# Nanobody CDR mutations against a bacterial guanylate kinase

The target was guanylate kinase from an unclassified Flavobacterium.

Target sequence: MTKKQSINIKATAMIRNDLYARYMGIDCRFWETDNFYVLQTEYNEKLLSKGFRKYDDIELKDKVYKNVTFSDMESAFEVRTFCKYKGFKFFVEILPHTGFCRIRPLSEAQIHFKNQEHHGYDPVYEVEESELEEIWEERKAIDGFVFDVDPLFYIKKDSSL

Starting nanobody, numbered sequentially along the chain: QVQLVESGGGLVQAGGSLRLSCTASGRGLSFYDMAWFRQAPGKEREFLATVDWEFGNTYYMDSVKGRFTISRDKGKNTVYLQMDSLKPEDTAVYYCTADRKGSPFHIYWGQGTQVTVSS

Every statement about binding here rests on computed structures and computed rankings, not on laboratory measurement.

## R100, R27 and F55 across the three CDRs

Step 1 was R100Y, in CDR3 of the nanobody. R100Y against the target: unfavorable, by prediction. The starting design, the first incumbent, had no reliably modelled placement on the target, and neither did the mutant, so no contact could be compared on either side. The mutation exchanged a long, positively charged side chain for an aromatic, uncharged one. Loss of the charge may have mattered, but at this point no modelled contact could support that. The starting design remained the incumbent.

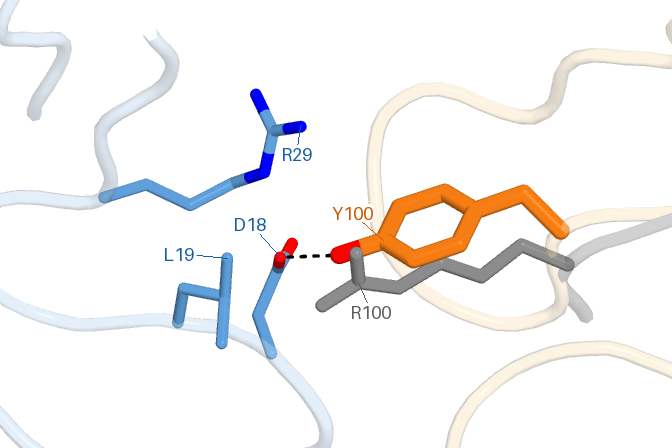
R100Y with the old binder laid onto the new pose, showing the old side chain in gray, the new one in orange and target residues D18, L19 and R29 in blue. Here and below, any dashes link polar atoms that lie close in one sampled model; only those that persist from model to model count as bonds in the text.

Step 2 was R27G, in CDR1. The read on R27G was a probable loss in affinity, as modelled. Glycine removed the whole arginine side chain, and with it both the positive charge and the reach. Neither version was placed with confidence, so what R27 had been doing at the interface was unknown. A plausible inference is that a bare backbone offered the target too little at this position. The mutation was not carried forward.

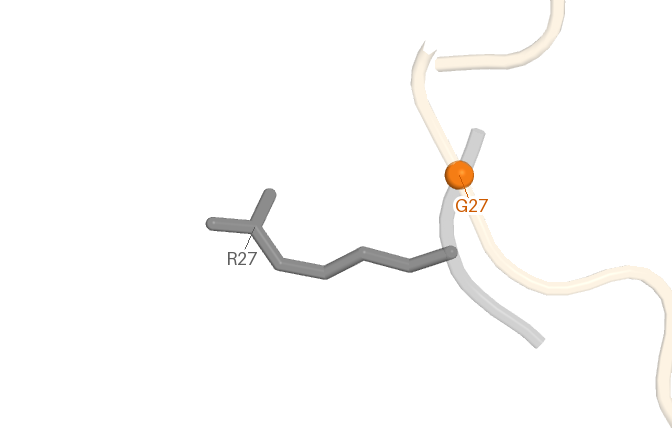
R27G with the old binder laid onto the new pose; no target residue is close enough to be drawn.

Step 3 was F55L, in CDR2. Introducing F55L gave a decline in predicted binding. Both side chains are nonpolar, but leucine is smaller and has no aromatic ring. The contacts could not explain the result, because the model again settled on no dependable placement before or after the change. The loss of the ring is the simplest candidate. F55 was kept.

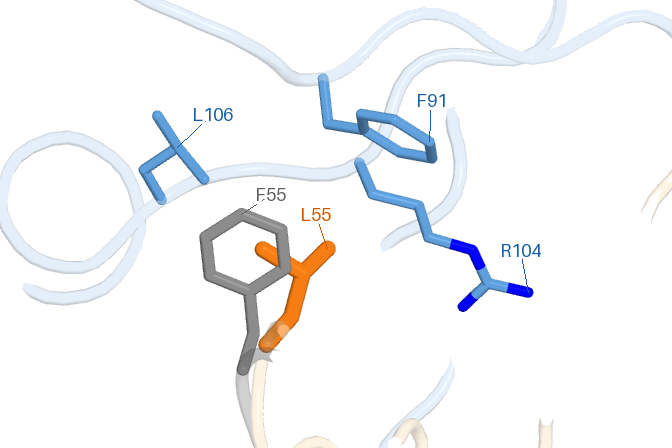
F55L with the old binder laid onto the new pose, beside target residues F91, R104 and L106.

Step 4 was R27A, a return to CDR1. Predicted affinity after R27A stood below that of the incumbent. Alanine left only a small nonpolar stub where the arginine had been, much as glycine had left nothing. With the pose still uncertain for both designs, no lost contact could be named, though the result was in line with an inference that very small residues were disfavored here. R27 stayed in place.

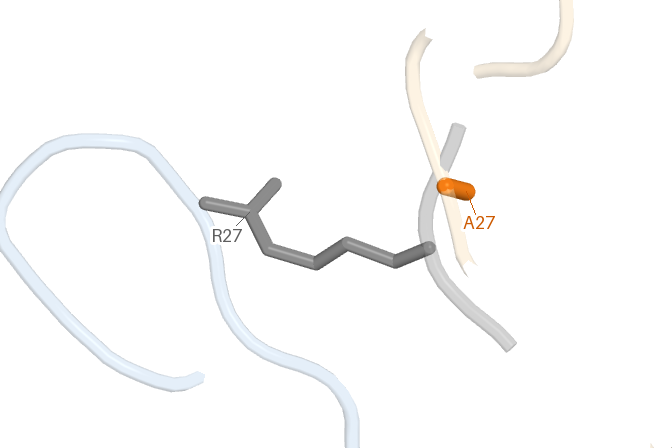
R27A with the old binder laid onto the new pose; no target residue is close enough to be drawn.

## Position 57 in CDR2

Step 5 was N57E. N57E against the target: favorable, by prediction. What N57 had contacted was unknown, since the incumbent had no trustworthy pose. In the mutant, E57 was modelled in a salt bridge with R104 of the target. Asparagine is polar but uncharged and cannot form such a pair, so the new negative charge facing a target arginine probably accounted for at least part of the improvement. N57E became part of the incumbent, and later mutations were made on top of it.

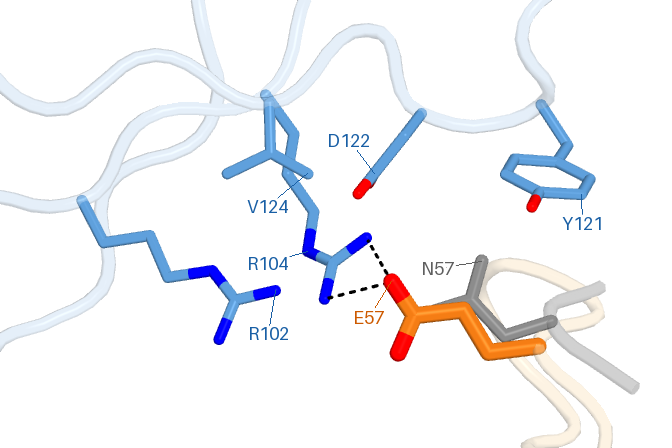
N57E, beside target residues R102, R104, Y121, D122 and V124.

## R27, R100 and F55 on the new background

Step 6 was R27F, in CDR1. The read on R27F was probably no real difference in predicted affinity. With the incumbent now placed, R27 could be seen forming a salt bridge with the target's E32, packing against I142 and F145, and using its side chain to hydrogen-bond the backbone of D143. F27 gave up the charged and polar contacts and packed instead against L19, F30, Y37 and I142 of the target. Elsewhere, the binder's G102 lost a backbone hydrogen bond to the target's Q40. The new nonpolar contacts may have roughly paid for the polar ones that disappeared. The incumbent kept R27.

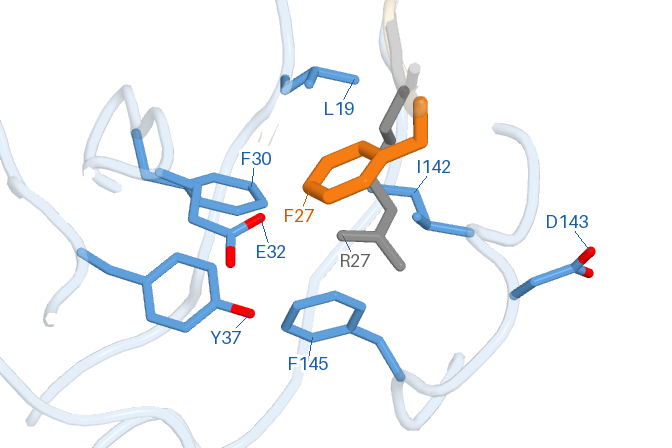
R27F, beside target residues L19, F30, E32, Y37, I142, D143 and F145.

Step 7 was R100L, in CDR3. Introducing R100L gave a large decline in predicted binding. In the incumbent, R100 formed a salt bridge with the target's D18, made a side-chain hydrogen bond to the backbone of F30 and packed against W31, although it also lay near the like-charged R29. With leucine, the model no longer produced a confident placement. Leucine can be nonpolar filling but cannot pair with an acid, and the loss of that charge is a likely reason for the drop. It would also fit the earlier result with tyrosine, which is uncharged too. R100 was retained.

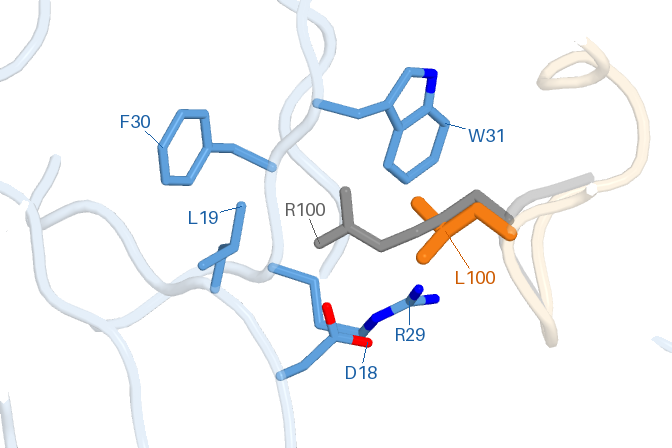
R100L, beside target residues D18, L19, R29, F30 and W31.

Step 8 was F55Y, in CDR2. Predicted affinity after F55Y stood far below that of the incumbent. F55 had packed against F91 and R104 of the target; once it became tyrosine, the modelled placement was no longer dependable. The two side chains share an aromatic ring and differ by a single hydroxyl, so the added polarity was probably unwelcome in this contact. Why so small a change cost so much could not be read from the contacts. The incumbent was unchanged.

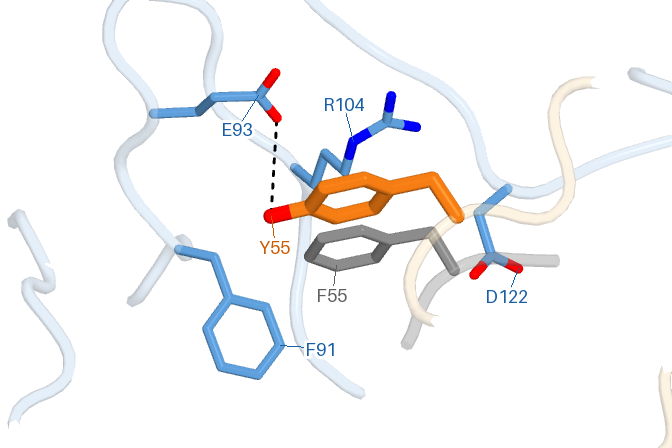
F55Y, beside target residues F91, E93, R104 and D122.

## F105 and S103 in CDR3

Step 9 was F105L. F105L against the target: no effect, by prediction. F105 had packed against two target tyrosines, Y55 and Y65, whereas L105 held no lasting contact with the target. On that evidence a loss might have been expected, and the contacts do not explain why none was predicted. The aromatic packing at this position may simply have contributed little. The incumbent kept F105.

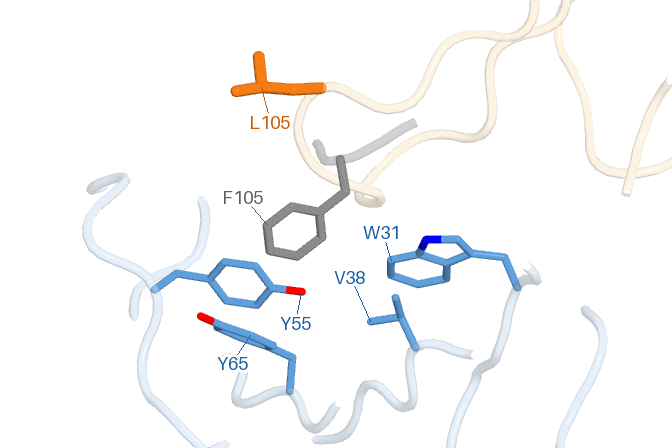
F105L, beside target residues W31, V38, Y55 and Y65.

Step 10 was S103D. The read on S103D was probably a large gain in predicted affinity. S103 had only packed against the target's W31. D103 kept that packing and added a hydrogen bond to the same tryptophan. Aspartate is larger than serine and carries a negative charge, and the extra polar contact it made is a reasonable, though partial, explanation for so large a change. S103D joined N57E in the incumbent.

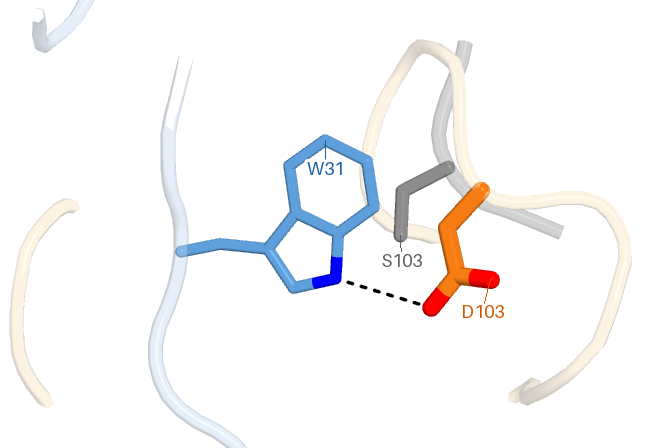
S103D, beside target residue W31.

## Position 28 in CDR1

Step 11 was G28F. Introducing G28F gave an improvement in predicted binding. G28, with no side chain, had made only marginal contact with the target's L19. F28 packed against both L19 and I142. The neighboring R27 lost its packing on I142, and F31 lost its packing on N17, so the gain came with some rearrangement. A large nonpolar side chain meeting two nonpolar target residues is the likely source of the benefit. G28F was carried forward together with N57E and S103D.

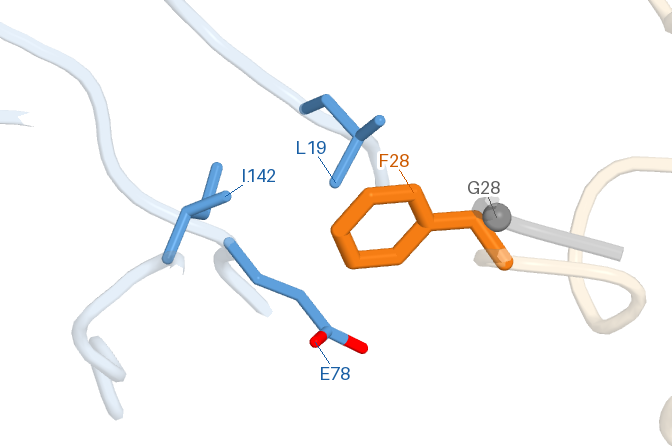
G28F, beside target residues L19, E78 and I142.

## F55, F105, P104 and G102 around the CDR2 and CDR3 contacts

Step 12 was F55A. Predicted affinity after F55A stood below that of the incumbent. F55 still packed against F91 and R104 of the target, while A55 kept only a marginal touch on R104. The backbone of the binder's K101 gained a hydrogen bond to the target's R29, which evidently did not make up the difference in the ranking. The loss of a large nonpolar surface is the probable reason. F55 remained.

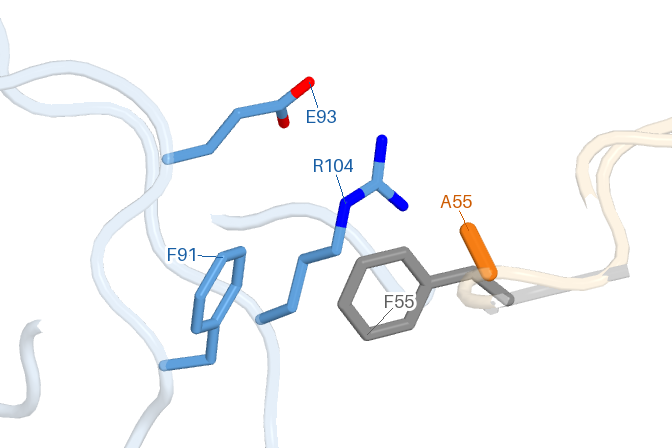
F55A, beside target residues F91, E93 and R104.

Step 13 was F105Y. F105Y against the target: no effect, by prediction. Y105 preserved the packing on the target's Y55 and Y65, and its side chain added a hydrogen bond to the backbone of D56. At the same time, the binder's E54 lost its salt bridge with R80. The gain and the loss may have offset each other. The incumbent kept F105.

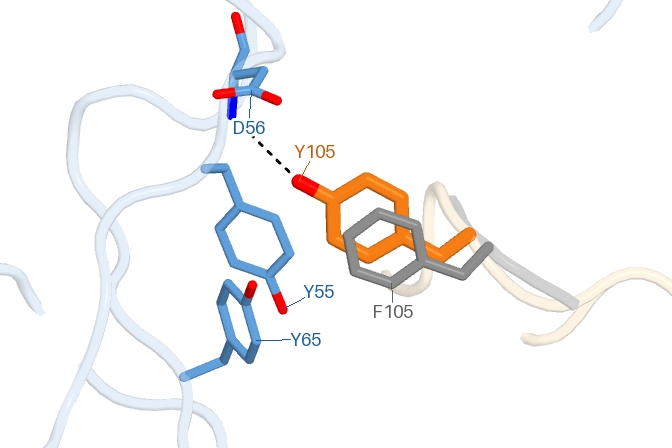
F105Y, beside target residues Y55, D56 and Y65.

Step 14 was P104L. The read on P104L was probably a large loss in predicted affinity. P104 had packed against Y55 and L60 of the target; L104 kept L60 but lost Y55. The backbone of K101 again picked up a hydrogen bond to the target's R29. Since leucine is also nonpolar, polarity cannot account for the result, and one lost packing contact seems a thin explanation for a drop of this size. Proline's rigidity may have helped hold the loop, but the contacts alone do not show it. P104 was kept.

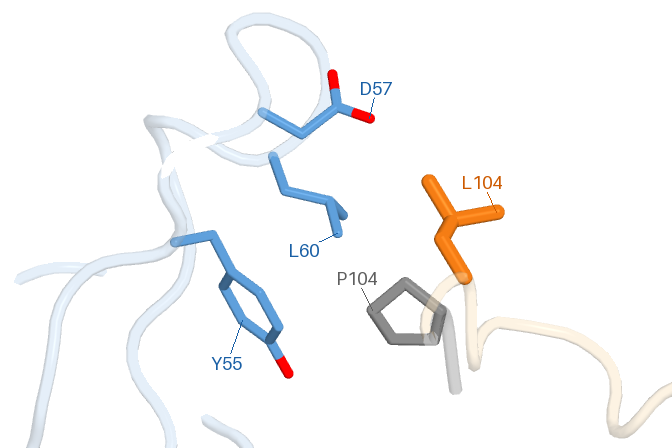
P104L, beside target residues Y55, D57 and L60.

Step 15 was G102Y. Introducing G102Y gave a decline in predicted binding. The backbone hydrogen bond from position 102 to the target's Q40 survived, and the new side chain packed against L60 and K63. K101 gained its backbone hydrogen bond to R29, and the binder's H106 packed against T33, but E57 lost its packing on R104. On balance the mutant made more contacts and still ranked worse, so the contacts do not explain the outcome. The added bulk may have carried a cost they do not show. G102 stayed.

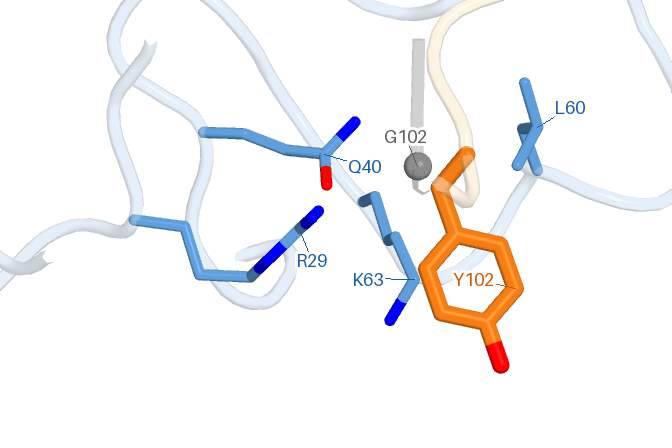
G102Y, beside target residues R29, Q40, L60 and K63.

## R27 and G102 revisited

Step 16 was R27K, in CDR1. Predicted affinity after R27K stood level with that of the incumbent. By now R27 retained only a side-chain hydrogen bond to the backbone of the target's D143, and K27 held no lasting contact at all. Lysine preserved the positive charge and much of the length, yet the missing hydrogen bond made no visible difference, which suggests that it had contributed little. R27 remained.

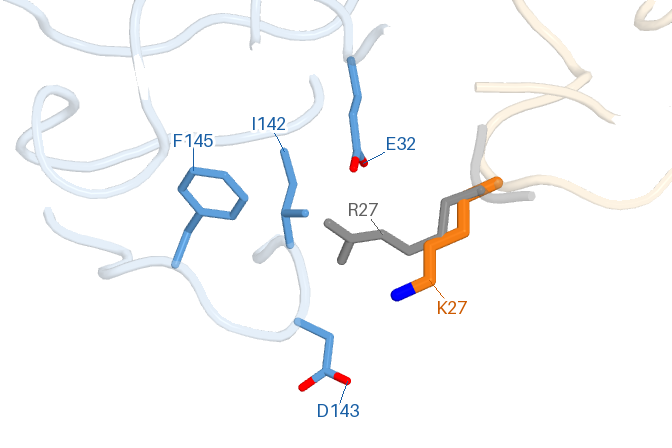
R27K, beside target residues E32, I142, D143 and F145.

Step 17 was G102L, in CDR3. G102L against the target: unfavorable, by prediction. As with tyrosine, the backbone hydrogen bond to the target's Q40 was kept, and the new side chain packed against K63. The backbone of the binder's Q1 also gained a hydrogen bond to D34. These additions brought no predicted benefit. Since a nonpolar and an aromatic side chain both ranked worse than glycine, size itself is the likelier problem. The incumbent was unchanged.

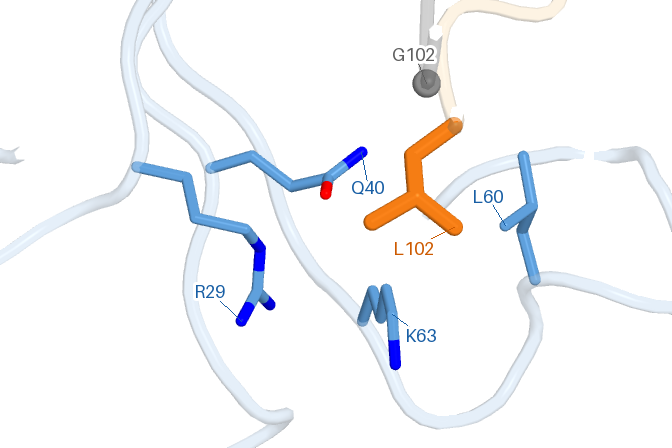
G102L, beside target residues R29, Q40, L60 and K63.

## The best design

The best design overall carried N57E, S103D and G28F. It ranked far better than the starting nanobody, by prediction, and its interface was modelled with confidence.

Final nanobody: QVQLVESGGGLVQAGGSLRLSCTASGRFLSFYDMAWFRQAPGKEREFLATVDWEFGETYYMDSVKGRFTISRDKGKNTVYLQMDSLKPEDTAVYYCTADRKGDPFHIYWGQGTQVTVSS

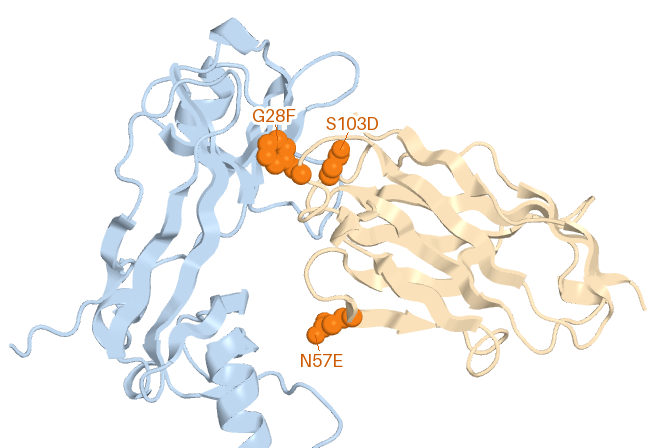
The whole final complex, with the target in pale blue, the binder in pale orange and the side chains that differ from the start as orange spheres.

## What this target wants from a binder

The predictions favored charge pairing at two places. Binder position 57 called for an acid: in the final model E57 formed salt bridges with the target's R102 and R104, despite lying near the like-charged E93. Position 100 called for arginine, which paired with D18; neither tyrosine nor leucine was an adequate substitute. E54, paired with R80, fitted the same pattern but was never mutated itself.

Position 55 favored phenylalanine specifically. Leucine, tyrosine and alanine all ranked worse, so both the ring and its nonpolar character appeared to matter against F91 and R104. Position 28 favored a large nonpolar side chain against L19 and I142, although only phenylalanine was tried. At position 103, aspartate was strongly preferred to serine beside W31.

Two CDR3 positions were best left alone: G102, where added bulk was predicted to hurt even with its backbone hydrogen bond intact, and P104, where leucine was costly for reasons only partly visible. Position 105 was tolerant, with leucine and tyrosine both level with phenylalanine. Position 27 accepted phenylalanine or lysine in place of arginine, while glycine and alanine ranked worse, though those two were tested only before a confident pose existed. The broader caution is that extra contacts did not guarantee a better ranking, and lost ones did not always lower it.